Target, quinol monooxygenase YgiN from Streptomycetaceae (the sequence may be one domain of it): MSVVVTAVVHPKQGKLEEALAAYGRYIDAVHAEPGCELYALHTDGSSIVVIEKWASRADLDAHAKGEVLAALGPELDALRERPADVTVLEPRPAGGGRGAL
Starting antibody Fv, VH and VL, each numbered sequentially along the chain shown: VH: EVQLQESGPSLVKPSQTLSLTCSVTGDFSEFTPRSWIRKFPGNKLEYMGYIYSTSFTLYHPSLKSRISITRDTSKNQYYLQLNSVTTEDTATYYCASGNVYVWGAGTTVTVSS VL: DIVLTQSPATLSVTPGDSVSLSCRASQSIMSFLHWYQQKSHESPRLLIKYAKKLESGIPSRFSGSGSGTDFTLSINSVETEDFGMYFCQQVLHKLVTFGGGTKLEIK

In silico complex, binder last:
């Protein structure tokens, strides 16, 4: 059963681009993790929103404990105001392809 | 798929500025790190630095005083400038994208009188 | 700086032989190591990513192993097209570094 995640990151003032660059160095590694179906960066100009899809909760849990976050996490901690706001969501697809992640 | 192609002079005199262009075609991602790498005679590779977006750069510490990496998003290009070159800068220069998964064909630059 | 030391510097083999190439990191890079092949007059070609993951389109005779500081690229039954230079690259730290290379040549 797949899961969707939103992670909202709040960079320190002036650190948005550096935080995005940090994600950029690791994004391909995340995409290579088992069960990663989507890991997509977004910004509104002040915050970063990562929208994720994982094939199972077990795959998400492995990601959370994996080497990529072990490397990226400390770097982001230095660049952000506070811990990311992470929400794990159950997909509720509707309306064919446009209604599903 | 993305393709990268280097262009610029093949011969530069000592003390001058080496200027190279990387042209990017295909599936363009403006938010992928854009790198310059060089291979010296003898097959030693050196990561020179990257630009992310238009505002964030990271350079090899030994080059920091004389390197500049910039980009022009309207032309799908990014650039290397290396000031005050010496014969030790003779190398094949590559542009690369992502975590250096995709490499350009390379361009050989000789620094000689 | 993370130093990557490749050994041997040169391997001379006959097609059909199986070989192993070593890359050793000066400090742990976890699994953040890539292997490239570079033939004369060509750009580097990615073979293995993240120590063990075979890149799409690369023959299955190539494999990677290791983590931390010690990494191995293996070629089972070398073919004539495999001769050339092999480089390892670490991508854990902001300053990417490369090994000095191993030349695989025909005996």
């Amino acid at each position: 059963m797949s899961v969707v995640v939103t992670a909202v990151v709040h960079p320190k003032q002036g650190k948005l681009e550096e935080a995005l660059a940090a994600y950029g160095r690791y994004i391909d590694a995340v995409h290579a993790e088992p069960g990663c179906e989507l890991y997509a960066l977004h910004t509104d100009g002040s915050s970063i929103v990562v929208i994720e899809k994982w094939a199972s909760r077990a795959d998400l849990d492995a990601h959370a404990k994996g080497e990529v976050l072990a490397a990226l996490g400390p770097e982001l901690d230095a660049l952000r105001e506070r811990p990311a706001d992470v929400t794990v969501l159950e997909p509720r697809p509707a309306g064919g392809g446009r209604g599903a992640l | 798929e993305v393709q990268l192609q280097e262009s610029g002079p093949s011969l530069v005199k000592p003390s001058q500025t080496l200027s190279l262009t990387c042209s990017v075609t295909g599936d363009f991602s403006e938010f992928t790190p854009r790198s310059w790498i060089r291979k010296f005679p003898g097959n030693k590779l050196e990561y020179m630095g990257y630009i992310y977006s238009t505002s964030f750069t990271l350079y090899h510490p030994s080059l920091k005083s004389r390197i500049s990496i910039t980009r022009d998003t309207s032309k799908n290009q990014y650039y290397l400038q290396l000031n005050s070159v010496t014969t030790e800068d003779t190398a094949t220069y590559y542009c690369a994208s992502g975590n250096v998964y995709v490499w350009g064909a390379g361009t050989t630059v000789t620094v000689s009188s | 700086d993370i130093v990557l030391t490749q050994s041997p510097a040169t391997l001379s083999v006959t097609p059909g032989d199986s070989v192993s190439l070593s890359c050793r990191a000066s400090q742990s890079i976890m699994s953040f190591l890539h292997w490239y092949q570079q033939k004369s007059h060509e750009s580097p070609r990615l073979l293995i990513k993240y120590a063990k993951k075979l890149e799409s389109g690369i023959p299955s005779r190539f494999s990677g192993s290791g983590s931390g500081t010690d990494f191995t690229l293996s070629i089972n039954s070398v073919e004539t097209e495999d001769f050339g230079m092999y480089f390892c690259q670490q991508v854990l730290h902001k300053l990417v570094t490369f090994g000095g290379g191993t030349k695989l040549e025909i005996k």

The structures and binding effects described here were all computed, not measured, and would need experiments to confirm them.

The first mutant was VL F32K/L92N, with one mutation in CDR-L1 and one in CDR-L3. With both present, the binder was predicted to grip the target far worse, so the starting design was kept. In that design, VL Phe32 packed against target Tyr26, Glu67, Val68 and Ala71, while the backbone of VL Leu92 hydrogen-bonded to target Tyr26. The model could not place either new side chain reliably. A likely reason is that a charged, flexible lysine was a poor stand-in for a flat aromatic ring, though the share due to L92N is unknown.

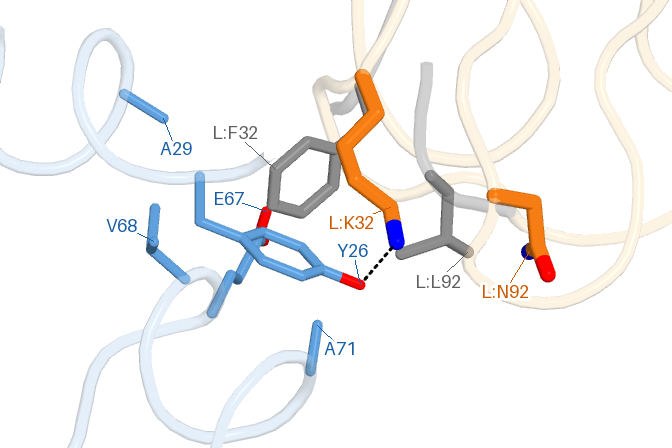
Close-up of VL F32K/L92N with target Tyr26, Ala29, Glu67, Val68 and Ala71; the old side chains are gray, the new ones orange and the target's residues blue. These views use one predicted model apiece and draw its polar contacts as dashes; the text goes by what most predictions agree on, which may be fewer bonds.

Next came VL Y50R/L92E, in CDR-L2 and CDR-L3. Its binding was expected to decrease greatly relative to the best design so far, which stayed unchanged. VL Tyr50 had packed on target Asp28, Ala29 and Ala32, and its side chain had hydrogen-bonded to the backbone of Ala29. Arg50 instead formed a salt bridge with target Glu67, and Glu92 kept the backbone hydrogen bond to Tyr26. Two contacts elsewhere disappeared: VH Asn99 packing on target Arg25, and the VL Lys53 hydrogen bond to the backbone of Ala32. The new salt bridge probably did not repay the lost aromatic packing.

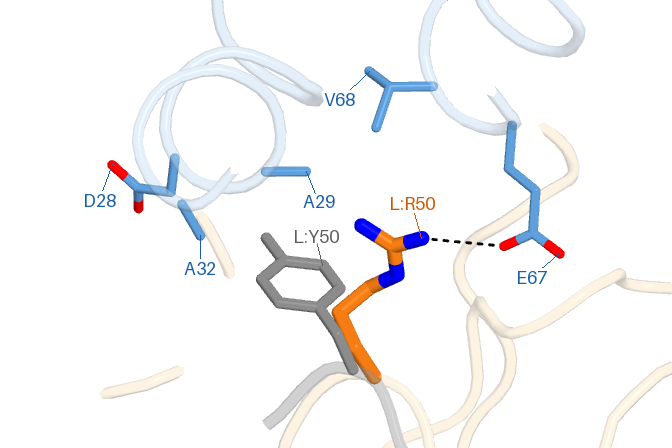
Close-up of VL Y50R with target Asp28, Ala29, Ala32, Glu67 and Val68.

The third mutant, VL F32M/Y50H, changed two aromatic residues of the light chain. Its hold on the target was predicted to loosen, by a plain margin rather than a large one, and it was not carried forward. Met32 still packed on target Tyr26 but no longer on Glu67, Val68 or Ala71. His50 kept its packing on Ala29 and lost Asp28, Ala32 and the hydrogen bond to the backbone of Ala29. Both replacements were smaller or narrower than the originals, which probably explains the thinner contact. The trial could not say which mutation cost more.

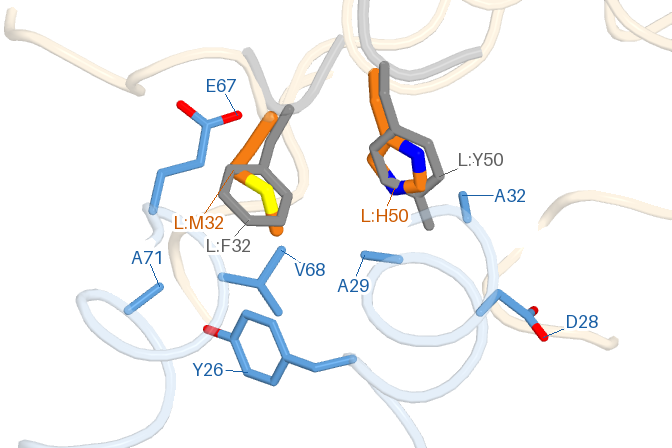
Close-up of VL F32M/Y50H with target Tyr26, Asp28, Ala29, Ala32, Glu67, Val68 and Ala71.

VL F32S then tested that CDR-L1 position alone. The model strongly disfavored its association with the target relative to the best design so far, which remained in place. Phe32 had covered target Tyr26, Glu67, Val68 and Ala71; where Ser32 would sit was too uncertain to read any contacts. Serine is small and polar, so it probably could not fill the space of a phenylalanine ring. As a single mutation, this was direct predicted evidence that the position mattered.

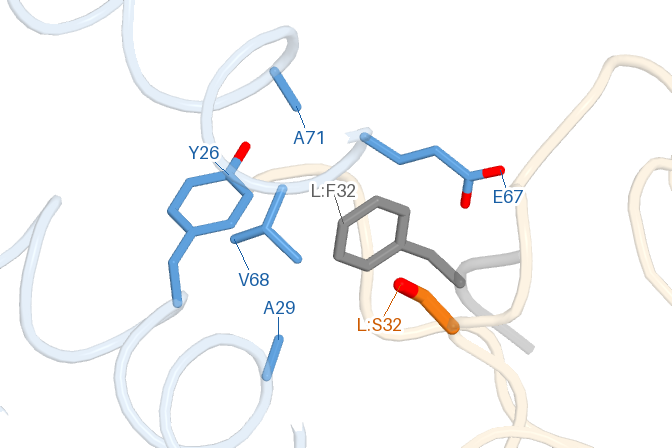
Close-up of VL F32S with target Tyr26, Ala29, Glu67, Val68 and Ala71.

The next mutant moved to the heavy chain: VH P33T/Y50L, in CDR-H1 and CDR-H2. It was predicted to grip the target about the same, and the best design so far was left as it was. Pro33 had packed on target Gly24, and Tyr50 had both packed on and hydrogen-bonded to target Arg25. Thr33 and Leu50 each made only marginal contact with those residues. Elsewhere, VH Ser53 gained a hydrogen bond to target Glu17, and VH Phe56 began packing on it. These gains may have offset the losses.

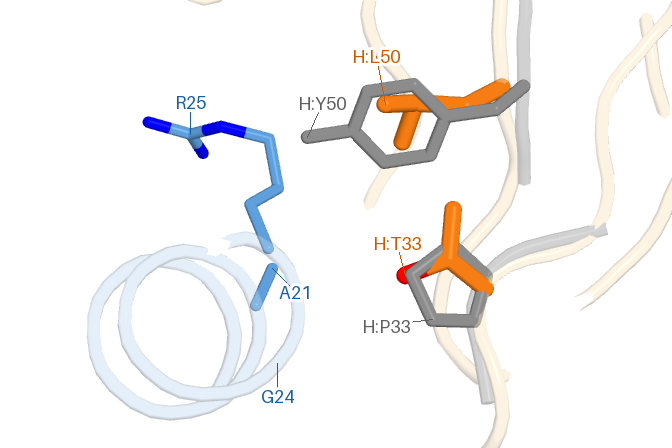
Close-up of VH P33T/Y50L with target Ala21, Gly24 and Arg25.

VH P33I put a different side chain at the same CDR-H1 position, this time alone. Binding was expected to increase relative to the best design so far, so Ile33 was carried forward. Pro33 had touched only target Gly24, whereas Ile33 packed on Ala21, Gly24 and Arg25. The likely reason is simple: isoleucine offers a larger hydrophobic side chain, which covered more of the target's helix.

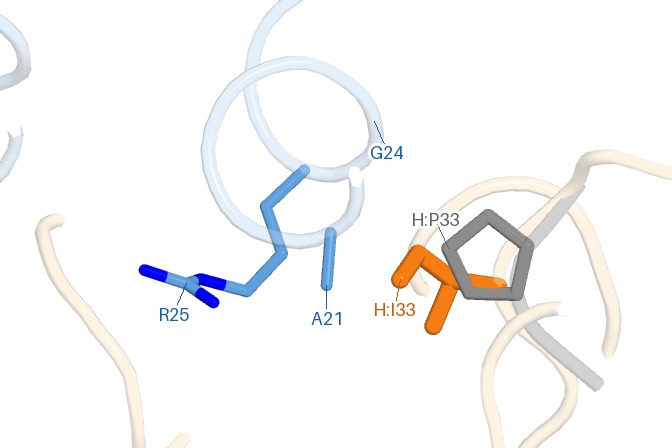
Close-up of VH P33I with target Ala21, Gly24 and Arg25.

On that new background, VL M30I/F32K changed two neighboring parts of CDR-L1. The binder's hold was predicted to loosen greatly with both present, and the mutant was dropped. Met30 had packed on target Glu67, and Phe32 on Tyr26, Glu67, Val68 and Ala71. Neither replacement had a dependable modelled position. Losing the ring at position 32 was probably a major part of the problem, since F32S alone had also been predicted to do badly. The effect of M30I could not be separated.

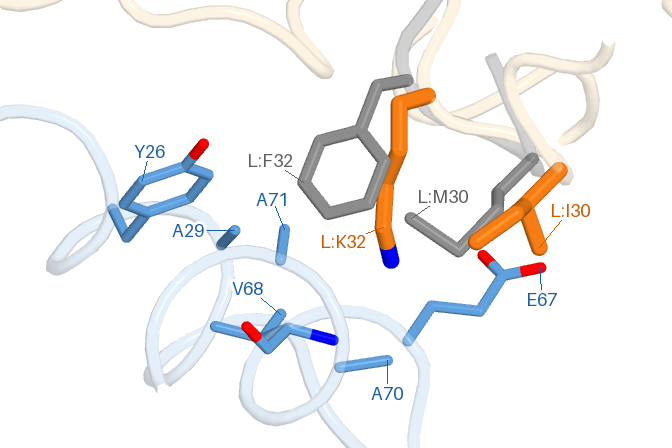
Close-up of VL M30I/F32K, laid onto the earlier design's pose, with target Tyr26, Ala29, Glu67, Val68, Ala70 and Ala71.

The following mutant paired VH Y50R in CDR-H2 with VL H93L in CDR-L3. Its association with the target was predicted to be strongly disfavored, and the Ile33 design stayed the best so far. Tyr50 had packed on target Arg25 and hydrogen-bonded to it, while VL His93 had made only slight contact with Tyr26. The new contacts could not be read from the model. Arg50 would have brought a second positive charge toward target Arg25, so repulsion is a reasonable inference, although H93L came along with it.

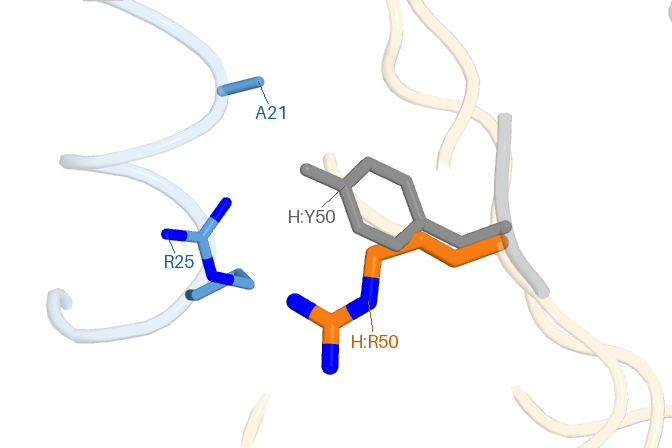
Close-up of VH Y50R, laid onto the earlier design's pose, with target Ala21 and Arg25.

VH N99F and VL K94A came together, one in each chain's third CDR. This binder was predicted to grip the target better, and both mutations were carried forward. Asn99 had packed on target Arg25, and its side chain had hydrogen-bonded to that residue's backbone. Phe99 gave up the hydrogen bond but kept the packing, and Ala94 still packed on Arg25 as Lys94 had. Removing lysine's positive charge from beside Arg25 may have helped. The trial did not show how the gain was divided.

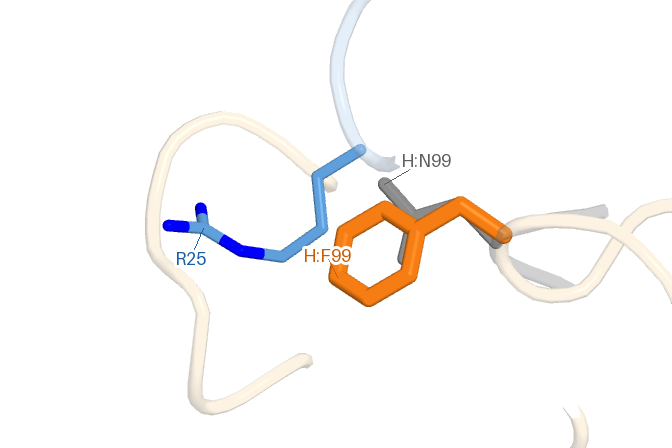
Close-up of VH N99F with target Arg25.

VH Y52H/F99Y altered CDR-H2 and the newly introduced Phe99. Binding was expected to decrease greatly relative to the best design so far, which was retained. Tyr52 had packed on target Leu20 and Ala21, and Phe99 on Arg25. The model gave no trustworthy placement for His52 or Tyr99. Histidine is smaller and more polar than tyrosine, so it may have suited the greasy surface of Leu20 and Ala21 less well. The contribution of F99Y remained open.

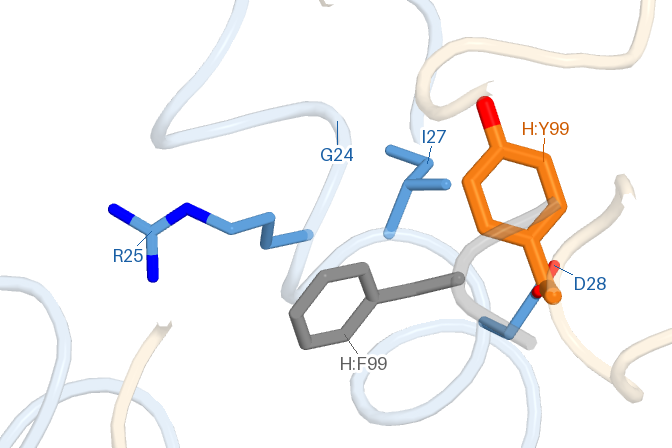
Close-up of VH F99Y, laid onto the earlier design's pose, with target Gly24, Arg25, Ile27 and Asp28.

A related mutant combined VH Y52R/F99Y with VL M30Q. With all three present, the hold on the target was predicted to loosen greatly, and none was kept. The contacts at stake were Tyr52 on target Leu20 and Ala21, Phe99 on Arg25, and VL Met30 on Glu67 and Ala71. None of the three new side chains could be positioned with confidence. A charged arginine was probably a poor match for Leu20 and Ala21, but nothing here isolated it from the other two mutations.

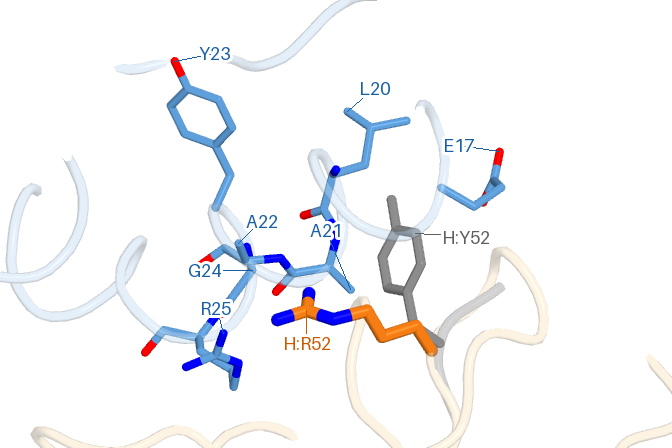
Close-up of VH Y52R, laid onto the earlier design's pose, with target Glu17, Leu20, Ala21, Ala22, Tyr23, Gly24 and Arg25.

VL S31W was a single mutation in CDR-L1. The model strongly disfavored this mutant's association with the target, so Ser31 stayed. Ser31 had hydrogen-bonded to target Glu67 through both its backbone and its side chain. Trp31 kept a side-chain hydrogen bond and gained packing on Ala29 and Val68, but the backbone bond was gone. VL Phe32 also lost Glu67 and Ala71, and VL Lys53 lost its hydrogen bond to the backbone of Ala32. VH Phe56 did gain packing on Glu17. Tryptophan's bulk probably disturbed its neighbors more than its own new contacts repaid.

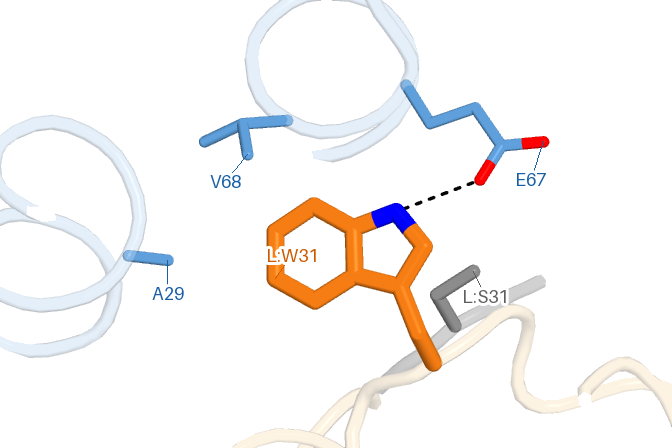
Close-up of VL S31W with target Ala29, Glu67 and Val68.

VH I33V/Y50Q revisited two heavy-chain positions. It was predicted to grip the target far worse, and the best design so far did not change. Ile33 had packed on target Gly24 and Arg25, and Tyr50 had packed on and hydrogen-bonded to Arg25. Neither Val33 nor Gln50 had a clear modelled position. The size of the drop was hard to explain, because P33T/Y50L had been predicted to hold level despite weak contacts at both positions.

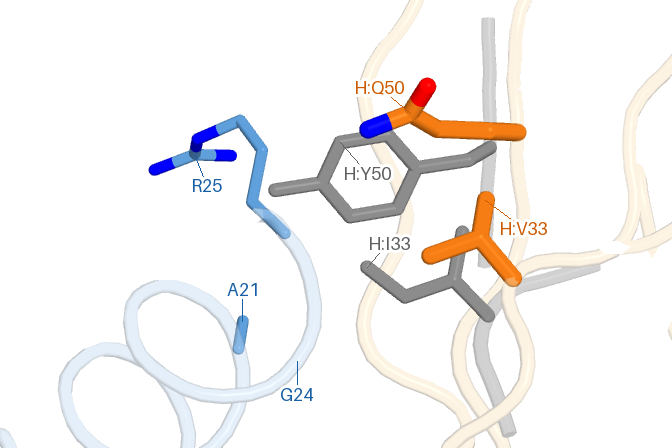
Close-up of VH I33V/Y50Q with target Ala21, Gly24 and Arg25.

VL S31R/F32I/Y50H changed three light-chain contact residues at once. Binding was expected to decrease greatly, and the mutant was set aside. Arg31 kept the backbone hydrogen bond to target Glu67 and added packing and a salt bridge there. Ile32, however, only grazed Val68, and His50 packed on Ala29 alone. VL Lys53 lost both its contacts with Ala32, while VH Phe56 gained Glu17 and VL Leu92 gained Ala71. The added charge pairing probably could not replace the two aromatic side chains.

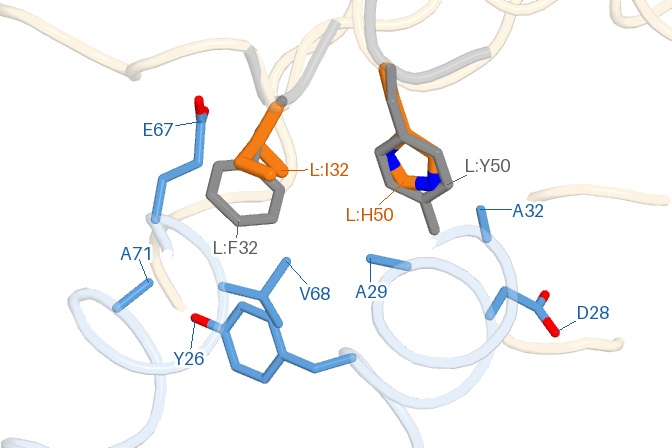
Close-up of VL F32I/Y50H with target Tyr26, Asp28, Ala29, Ala32, Glu67, Val68 and Ala71.

The next mutant joined VH S53G to VL K53I/H93G. Its hold on the target was predicted to tighten, and all three mutations were carried forward. Gly53 lost the VH Ser53 hydrogen bond to target Glu17, and Ile53 kept only a trace of Lys53's contact with Ala32. VL His93 had barely met Arg25, but the backbone of Gly93 hydrogen-bonded to both Arg25 and Tyr26. The backbone bond from VL Leu92 to Tyr26 was lost, and VH Phe56 gained packing on Glu17. The new Gly93 bonds may account for the gain, but the three mutations were never separated.

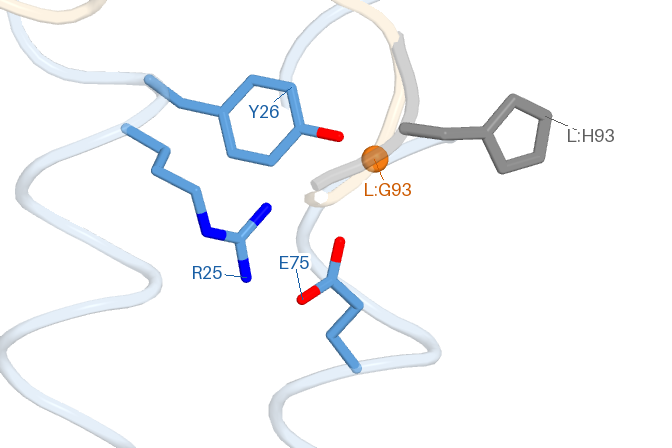
Close-up of VL H93G with target Arg25, Tyr26 and Glu75.

VL Y50V/V91K/G93N was tried on that design. Its association with the target was predicted to be strongly disfavored, so the previous design stood. Tyr50 had packed on target Asp28, Ala29 and Ala32 and bonded to the backbone of Ala29; Val91 had only brushed Tyr26; and Gly93 had made its two backbone hydrogen bonds. All three replacements were left without a reliable position. Valine lacks tyrosine's ring and hydroxyl, a probable loss at position 50, but the other mutations may have contributed.

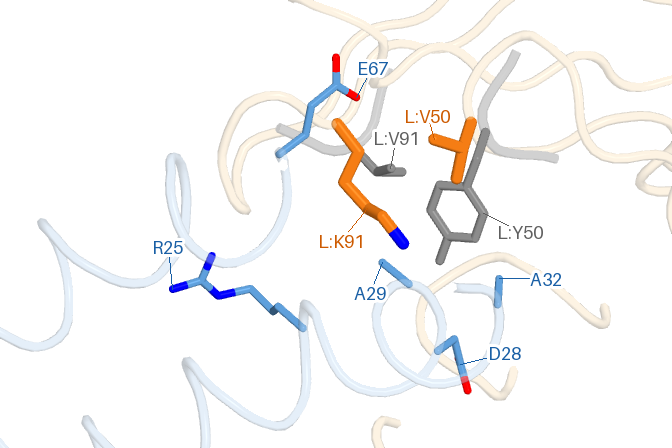
Close-up of VL Y50V/V91K, laid onto the earlier design's pose, with target Arg25, Asp28, Ala29, Ala32 and Glu67.

The best design overall carried VH P33I/S53G/N99F and VL K53I/H93G/K94A, and was predicted to bind far better than the start: VH: EVQLQESGPSLVKPSQTLSLTCSVTGDFSEFTIRSWIRKFPGNKLEYMGYIYGTSFTLYHPSLKSRISITRDTSKNQYYLQLNSVTTEDTATYYCASGFVYVWGAGTTVTVSS VL: DIVLTQSPATLSVTPGDSVSLSCRASQSIMSFLHWYQQKSHESPRLLIKYAKILESGIPSRFSGSGSGTDFTLSINSVETEDFGMYFCQQVLGALVTFGGGTKLEIK

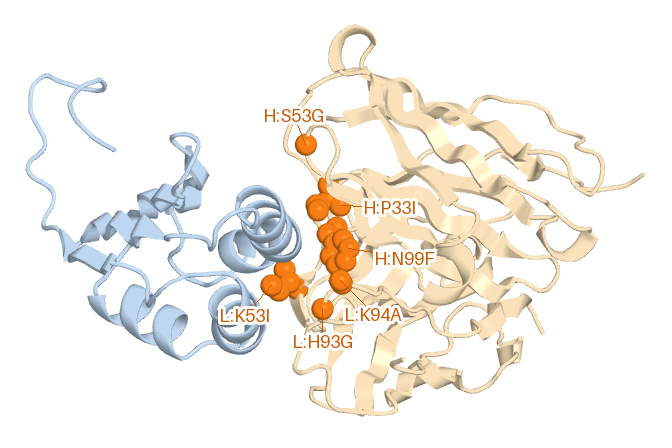
The whole final complex, with the target pale blue, the binder pale orange and the side chains that differ from the start shown as orange spheres.

For this target, the predictions favored a binder that lays aromatic and hydrophobic side chains along the helical surface and keeps a few well-placed hydrogen bonds. VL Phe32 was the clearest case: serine alone was predicted to cost a great deal, and lysine, methionine and isoleucine appeared only in mutants that lost ground. VL Tyr50 looked similar, since arginine, histidine and valine all came in losing combinations, though never alone. VL Ser31 suited Glu67 as a small polar residue, and bulky tryptophan there was strongly disfavored.

On the heavy chain, isoleucine at position 33 was favored on its own evidence. Tyr52 was best left to cover Leu20 and Ala21, with the caution that histidine and arginine were both tested alongside F99Y. Around Arg25, Phe99 with VL Ala94 was favored as a pair, and adding positive charge looked risky. VH Tyr50 was less clear, because leucine was tolerated together with P33T. VL Gly93 was promising for its backbone bonds to Arg25 and Tyr26, but its separate value remained untested.